The target is the short-chain dehydrogenase/reductase SDR.

Target sequence: MKRTAIVTGASSGIGRECAVALSGAGWNVVLTARRESALRETGSLCPSPDTCMVLAGDVTDEEFVKRLFRETISRFGRLDLLFNNAGVNSPAIPFEDITLEDFQNVMSVNLVGPFLCAREAVRAFKKQTPMGGRIINNGSLSAHTPRPMSSPYTASKHGMTGLSKCIALDGRAFDITCTQIDIGNAATPLTARMEKGVLQPDGHRMPESTFDVAHVASSIVYLAGLPPDVSVPHFTIMASKAPFAGRG

Starting minibinder sequence: MEEIRLNDDVRAVITPDGEYEYTIRVFVKGREVLELRLEFDSPSIESPREAARFFAGLADELRN

Modelled complex:
Amino acid sequence: MKRTAIVTGASSGIGRECAVALSGAGWNVVLTARRESALRETGSLCPSPDTCMVLAGDVTDEEFVKRLFRETISRFGRLDLLFNNAGVNSPAIPFEDITLEDFQNVMSVNLVGPFLCAREAVRAFKKQTPMGGRIINNGSLSAHTPRPMSSPYTASKHGMTGLSKCIALDGRAFDITCTQIDIGNAATPLTARMEKGVLQPDGHRMPESTFDVAHVASSIVYLAGLPPDVSVPHFTIMASKAPFAGRG
Amino acid sequence: MEEIRLNDDVRAVITPDGEYEYTIRVFVKGREVLELRLEFDSPSIESPREAARFFAGLADELRN
């Protein structure tokens, strides 16, 4: 039976590319995000309806999350991977101007949602035969070093580190592993990499985030494919722009 | 420090950073294209080598 993954935040960016890469590596993938039309665009990249399930909803909604996991098990028989990728950025405003609502929204999406999903994943992992599975939490370098005017985001990602460590510790006896993946150079690498004037081979400038996302996607496939007795609690990727020397 | 050479153009360098902690740098034609830091929790002595081969192989495929 094919291995099954849930990818949150799968409608665009990192989540989309990781879902597509897992699908291309032979996984059943369950795609979730709030924006149904964008999520269905990601779903159209799956090789067939038999290997892909789209379920739009909000990871901060406890009843939706319970349904997401029930439907995953009903459709594919088991869960082998949860990628907690859904997230939002902080407003880039002065610290004293951050509203309670802004702070709560970032904490809810970036930390509470991943907790709700991880809790249901752990339930499924313990219940299924063979027991166990893998959780990958999308952290950030902000889990360790803040950026200016980012306190809600930074707090949420520091919290993610604590959550990831607890999942790994508490899940060890049940063949549950947890990796926090921190993506460095992908966030805002405007200065060092753009200063060299790197162009695409066809002369057009390619968005850096697209190329960095490919390296993140490869990292997720690598982690997902590890033997059950291999754990990588922490993984940092400093994806740099491919050497598109402007002479190409 | 250990080097895994995939071919004339692609290699990976593994640097121990502590017990079961490693930095893996992947080079294509002498230019670093990827840096990974991995903390393993398992006594598998082949794990950093397997990671290095995986990512070097991918870097080789992507440059083509």
């Amino acid at each position: 039976m094919k291995r099954t993954a849930i990818v949150t935040g799968a409608s665009s960016g990192i989540g989309r590319e990781c879902a597509v890469a897992l699908s291309g590596a032979g996984w059943n993938v369950v795609l979730t995000a709030r924006r149904e039309s964008a999520l269905r665009e990601t779903g159209s990249l799956c090789p067939s309806p038999d290997t892909c399930m789209v379920l739009a909803g909000d990871v901060t909604d406890e009843e939706f999350v319970k349904r997401l996991f029930r439907e995953t098990i009903s459709r594919f028989g088991r869960l082998d991977l949860l990628f907690n990728n859904a997230g939002v950025n902080s407003p880039a405003i002065p610290f004293e101007d951050i509203t309670l609502e802004d702070f709560q929204n970032v904490m809810s999406v970036n930390l509470v949602g991943p907790f709700l999903c991880a809790r249901e994943a752990v339930r499924a992992f313990k219940k299924q035969t063979p027991m166990g599975g893998r959780i990958i939490n999308n952290g950030s370098l902000s889990a360790h070093t803040p950026r200016p005017m980012s306190s809600p985001y930074t707090a949420s990602k520091h919290g993610m580190t604590g959550l990831s460590k607890c999942i790994a510790l508490d899940g060890r006896a049940f063949d549950i592993t947890c990796t926090q993946i921190d993506i460095g150079n992908a966030a805002t690498p405007l200065t060092a990499r753009m200063e060299k004037g790197v162009l695409q081979p066809d002369g057009h400038r390619m968005p850096e985030s697209t190329f960095d996302v490919a390296h993140v996607a490869s990292s997720i496939v690598y982690l997902a494919g590890l033997p059950p007795d291999v754990s990588v609690p922490h993984f940092t990727i400093m994806a740099s722009k491919a050497p598109f020397a402007g002479r190409g | 420090m250990e080097e895994i050479r995939l071919n004339d153009d692609v290699r990976a360098v593994i640097t121990p950073d502590g017990e079961y902690e490693y930095t893996i740098r992947v080079f294509v034609k002498g230019r670093e294209v990827l840096e990974l830091r991995l903390e393993f929790d398992s006594p598998s002595i082949e794990s950093p080598r397997e990671a290095a081969r995986f990512f070097a192989g991918l870097a080789d495929e992507l440059r083509n």

All complexes described here are computed models, and the binding outcomes drawn from them are predictions rather than measurements.

The first variant carries L62R, near the end of the binder's helix, where Leu62 only grazes the target's His215. It ranks better than the starting design and becomes the template, the design on which further replacements are made. Arg62 lightly touches the target's Ala214 and His215, and the binder's Leu38 gains contact with the target's Tyr222. A long, polar side chain may suit this edge of the interface better than leucine, although such light contacts leave the reason uncertain.

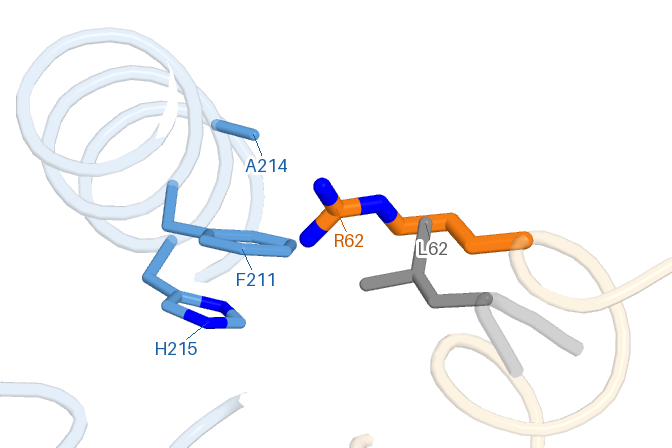
L62R beside the target's Phe211, Ala214 and His215, with the old side chain in gray, the new one in orange and target residues in blue. Here and below, any dashes link polar atoms that lie close in one sampled model; some don't hold up in repeat predictions, and the text doesn't count them.

F55Q alters the binder's helix at Phe55, which rests against the target's Ser218, Ser219, Tyr222 and Phe235. The result is a large predicted loss, and the template keeps Phe55. The variant cannot be placed reliably on the target, so its contacts are unknown. Polar glutamine probably cannot stand in for a broad hydrophobic ring lying between the target's helix and strand.

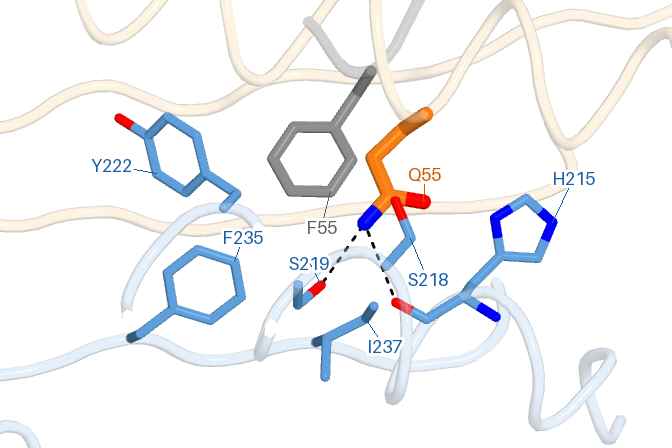
F55Q with the target's His215, Ser218, Ser219, Tyr222, Phe235 and Ile237.

One helical turn along, L58E replaces a leucine that lies against the target's Ser218. The modelled interaction gets stronger, and Glu58 joins Arg62 in the template. Glutamate retains the contact with Ser218 and adds a hydrogen bond to it. The gain plausibly comes from giving the serine hydroxyl a polar partner, which leucine cannot provide.

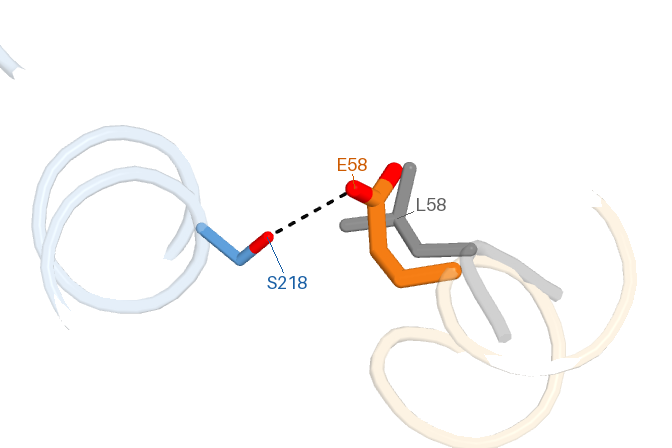
L58E with the target's Ser218.

A51I enlarges Ala51, a residue of the binder's helix that contacts the target's Tyr222. This variant ranks far worse, and alanine stays. No dependable bound arrangement emerges. The space beside the tyrosine ring may admit only a small side chain, and β-branched isoleucine is also less suited to a helix than alanine.

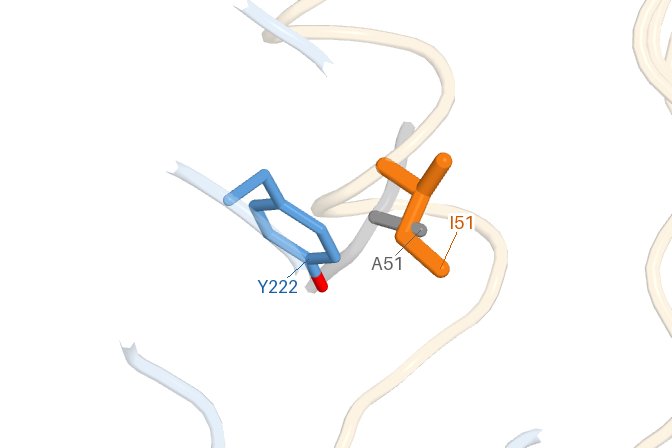
A51I with the target's Tyr222.

In the binder's fourth strand, V33G removes the side chain of Val33, whose backbone forms a hydrogen bond with the target's Ser240. The replacement is predicted to be very harmful and is dropped. The model gives no trustworthy placement from which to read new contacts. Glycine could in principle make the same backbone bond, so the likelier cause is a more flexible strand or poorer packing within the binder.

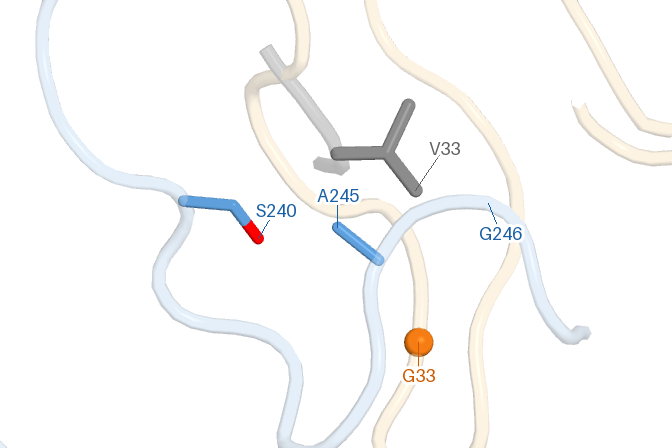
V33G overlaid on the template's pose, with the target's Ser240, Ala245 and Gly246.

E35F lies on the same strand, where Glu35 touches the target's Met238 and shares a backbone hydrogen bond with it. The ranking is essentially unchanged, and the template remains as it is. Phe35 preserves both interactions. Elsewhere, the binder's Glu32 and Leu34 gain contact with the target's Ser240 and Ile237, respectively, and its Arg62 forms a hydrogen bond with the backbone of the target's Ala214, without evident benefit. Position 35 seems to contribute mainly through its backbone.

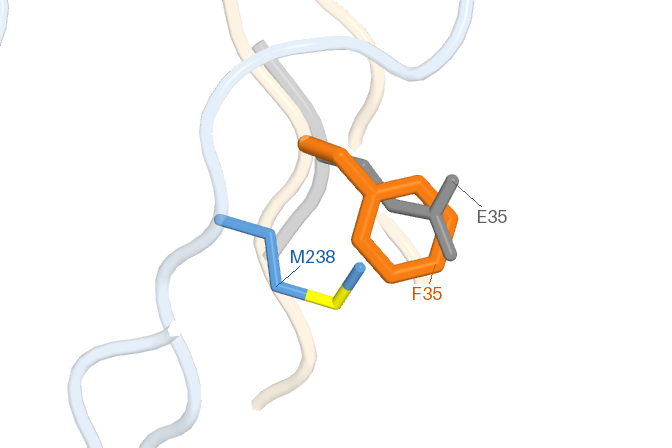
E35F with the target's Met238.

F55N puts asparagine in place of the binder ring that meets the target's Ser218, Ser219, Tyr222 and Phe235. The modelled interaction gets much weaker, so the replacement is set aside. As with glutamine, the complex is too uncertain for contacts to be assigned. A short amide presumably leaves the space next to the target's aromatic residues unfilled.

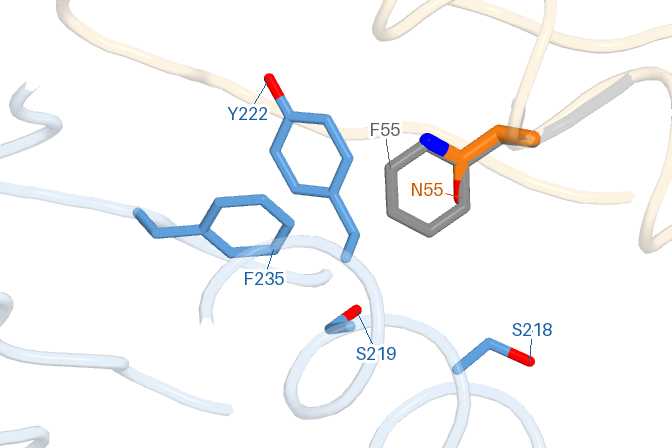
F55N overlaid on the template's pose, with the target's Ser218, Ser219, Tyr222 and Phe235.

E35V shortens the binder's Glu35, which both pairs with the backbone of the target's Met238 and leans on that residue. It is predicted to be harmless but offers no advantage, and Glu35 is retained. Val35 keeps the backbone hydrogen bond while giving up the packing, which suggests that side-chain contact with Met238 is dispensable.

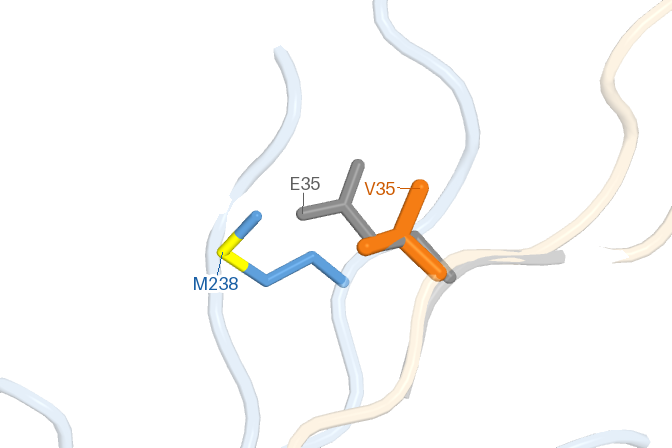
E35V with the target's Met238.

With F55L, an aliphatic side chain takes the place of the binder's Phe55 against the target's Ser218, Ser219, Tyr222 and Phe235. A large predicted loss follows, and the template is unchanged. Leu55 still reaches Ser218 and Phe235 but not Ser219 or Tyr222, and a new contact between the binder's Leu34 and the target's Ile237 does not compensate. Taken with the amide variants, this implies that the site needs the size and flat shape of the ring as well as its hydrophobicity.

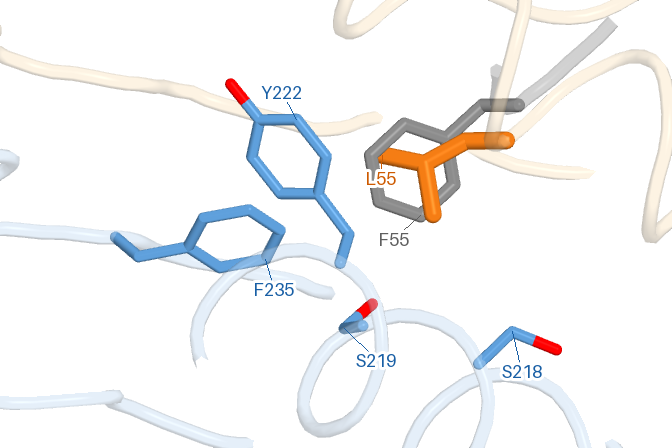
F55L with the target's Ser218, Ser219, Tyr222 and Phe235.

L34Y changes a leucine of the binder's fourth strand that sits against the target's His215. The variant ranks far worse and is not carried forward. Tyr34 touches the target's His215 and Ile237 and makes a backbone hydrogen bond to its Ser240. The binder's Glu32 also gains contact with Ser240, while its Glu35 no longer rests on the target's Met238. These contacts do not explain so large a drop, although the bulkier ring may strain the fit of the strand.

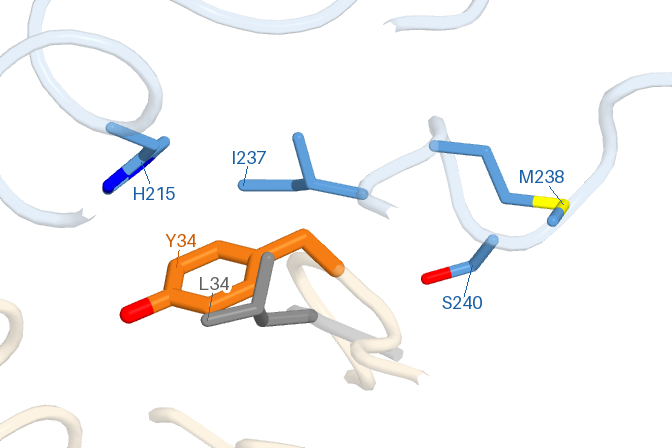
L34Y with the target's His215, Ile237, Met238 and Ser240.

Back in the binder's helix, F54V trims Phe54, which covers the target's Val221 and Tyr222. The modelled interaction gets weaker, and Phe54 stays. Val54 only brushes Tyr222, the binder's Leu38 loses contact with that tyrosine, and its Arg62 loses a hydrogen bond that it makes to the target's Ser218 in the template. Valine appears too short to maintain the packing along the target's helix.

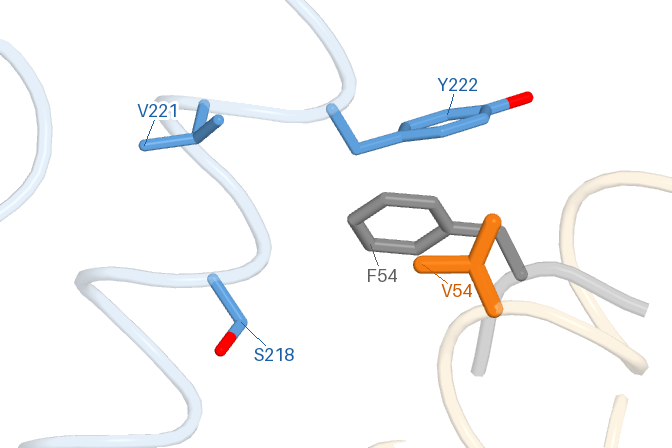
F54V with the target's Ser218, Val221 and Tyr222.

P48A replaces Pro48, which lies early in the binder's helix and has no persistent contact with the target. The outcome is a predicted gain, and Ala48 enters the template. Alanine makes no lasting contact either, and the binder's Asp41 loses its backbone pairing and packing with the target's Ser231. The contacts therefore do not account for the gain; an effect on the shape or stability of the binder's helix is one possibility.

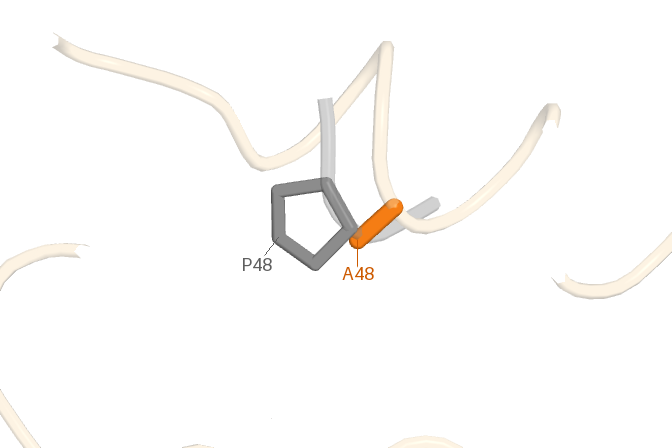
P48A, with no target residue near enough to be drawn.

F40H falls in the loop after the binder's fourth strand, where Phe40 nestles against the target's Val230 and Val232. It ranks far worse than the template and is discarded. His40 makes only glancing contact with the target's Val230, Ser231, Val232 and Pro233, and the binder's Leu38 loses contact with the target's Tyr222. The smaller, more polar imidazole is probably a poor match for the hydrophobic valines.

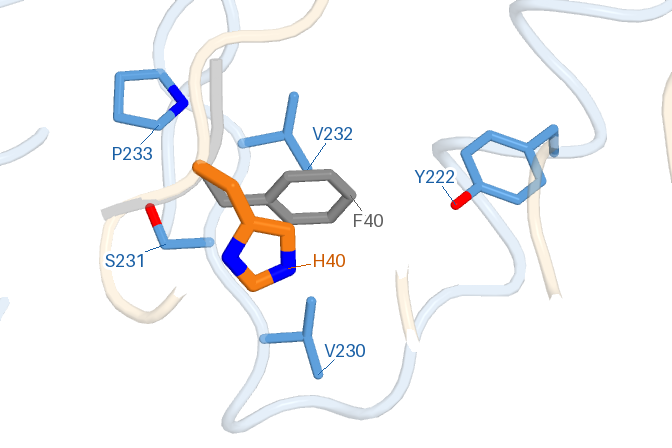
F40H with the target's Tyr222, Val230, Ser231, Val232 and Pro233.

L36V shortens Leu36, a binder strand residue in contact with the target's Phe235 and Ile237. There is no clear predicted gain or loss, and the template keeps leucine. Val36 reaches the same partners, so a somewhat smaller hydrophobic residue that favors strands seems sufficient here.

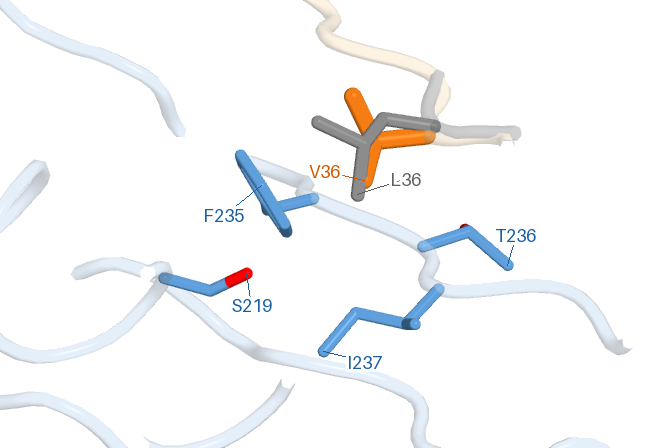
L36V with the target's Ser219, Phe235, Thr236 and Ile237.

R31E reverses the charge of the binder's Arg31, which lies early in the fourth strand against the target's Phe244. The variant ranks about level with the template, which retains arginine. Glu31 contacts the target's Pro243 instead. Tolerance of either charge suggests that this position makes no important electrostatic contribution.

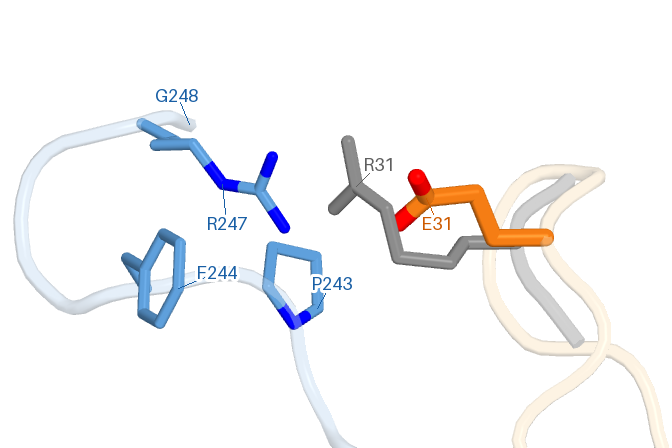
R31E with the target's Pro243, Phe244, Arg247 and Gly248.

E35W introduces an indole at the binder's Glu35, the strand residue that contacts the target's Met238 and bonds to its backbone. The modelled interaction is about as strong as before, and the replacement is not adopted. Trp35 keeps the backbone bond and spreads over the target's Thr236, Met238 and Ser240, while the binder's Glu32 loses its backbone hydrogen bond to Ser240. With glutamate, phenylalanine, valine and tryptophan ranking alike, strand pairing probably matters more here than the side chain.

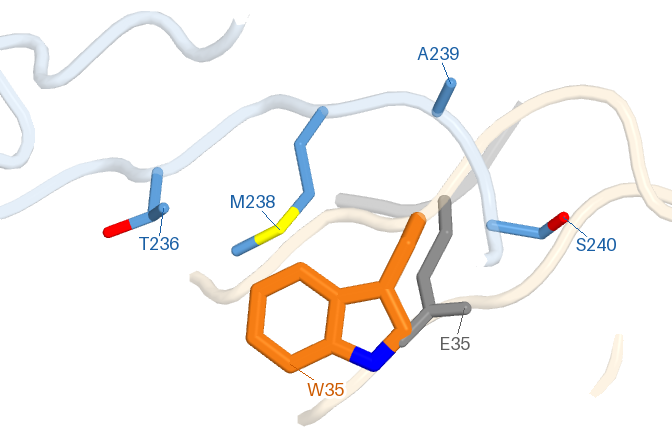
E35W with the target's Thr236, Met238, Ala239 and Ser240.

The best design overall combines P48A, L58E and L62R. It ranks far better than the starting design, and its interface is predicted with confidence.

Final minibinder sequence: MEEIRLNDDVRAVITPDGEYEYTIRVFVKGREVLELRLEFDSPSIESAREAARFFAGEADERRN

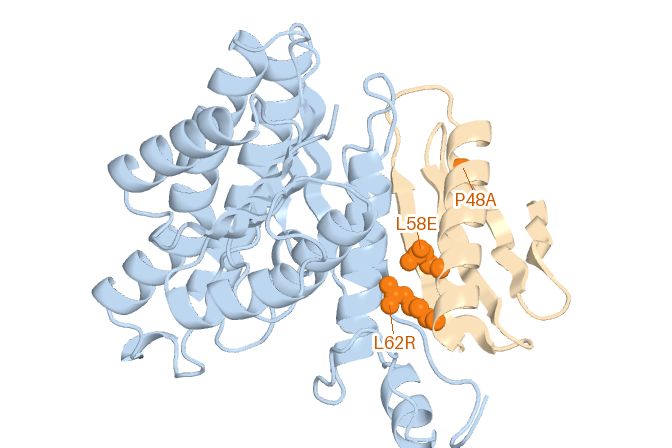
The whole final complex, with the target in pale blue, the binder in pale orange and the side chains from P48A, L58E and L62R as orange spheres.

The predictions favor a binder that pairs a strand with the target's strand and lays a helix against the target's helix. The backbones of binder residues 35, 37 and 39 bond to the target's Met238, Thr236 and His234, respectively. Beside this pairing they favor hydrophobic side chains on the binder: Phe55 and Leu38 against the target's Tyr222 and Phe235, Phe54 and a small Ala51 against that same tyrosine, and Phe40 against the target's Val230 and Val232. Polar residues are preferred toward the end of the binder's helix, where Glu58 and Arg62 both form hydrogen bonds with the target's Ser218 in the final model, and alanine is preferred to proline at binder position 48.

The binder has latitude at position 35, accepts either charge tried at 31, and takes leucine or valine at 36. The predictions argue against shrinking Phe54 or Phe55, placing polar residues at 40 or 55, adding bulk at 34 or 51, and putting glycine in the strand at 33.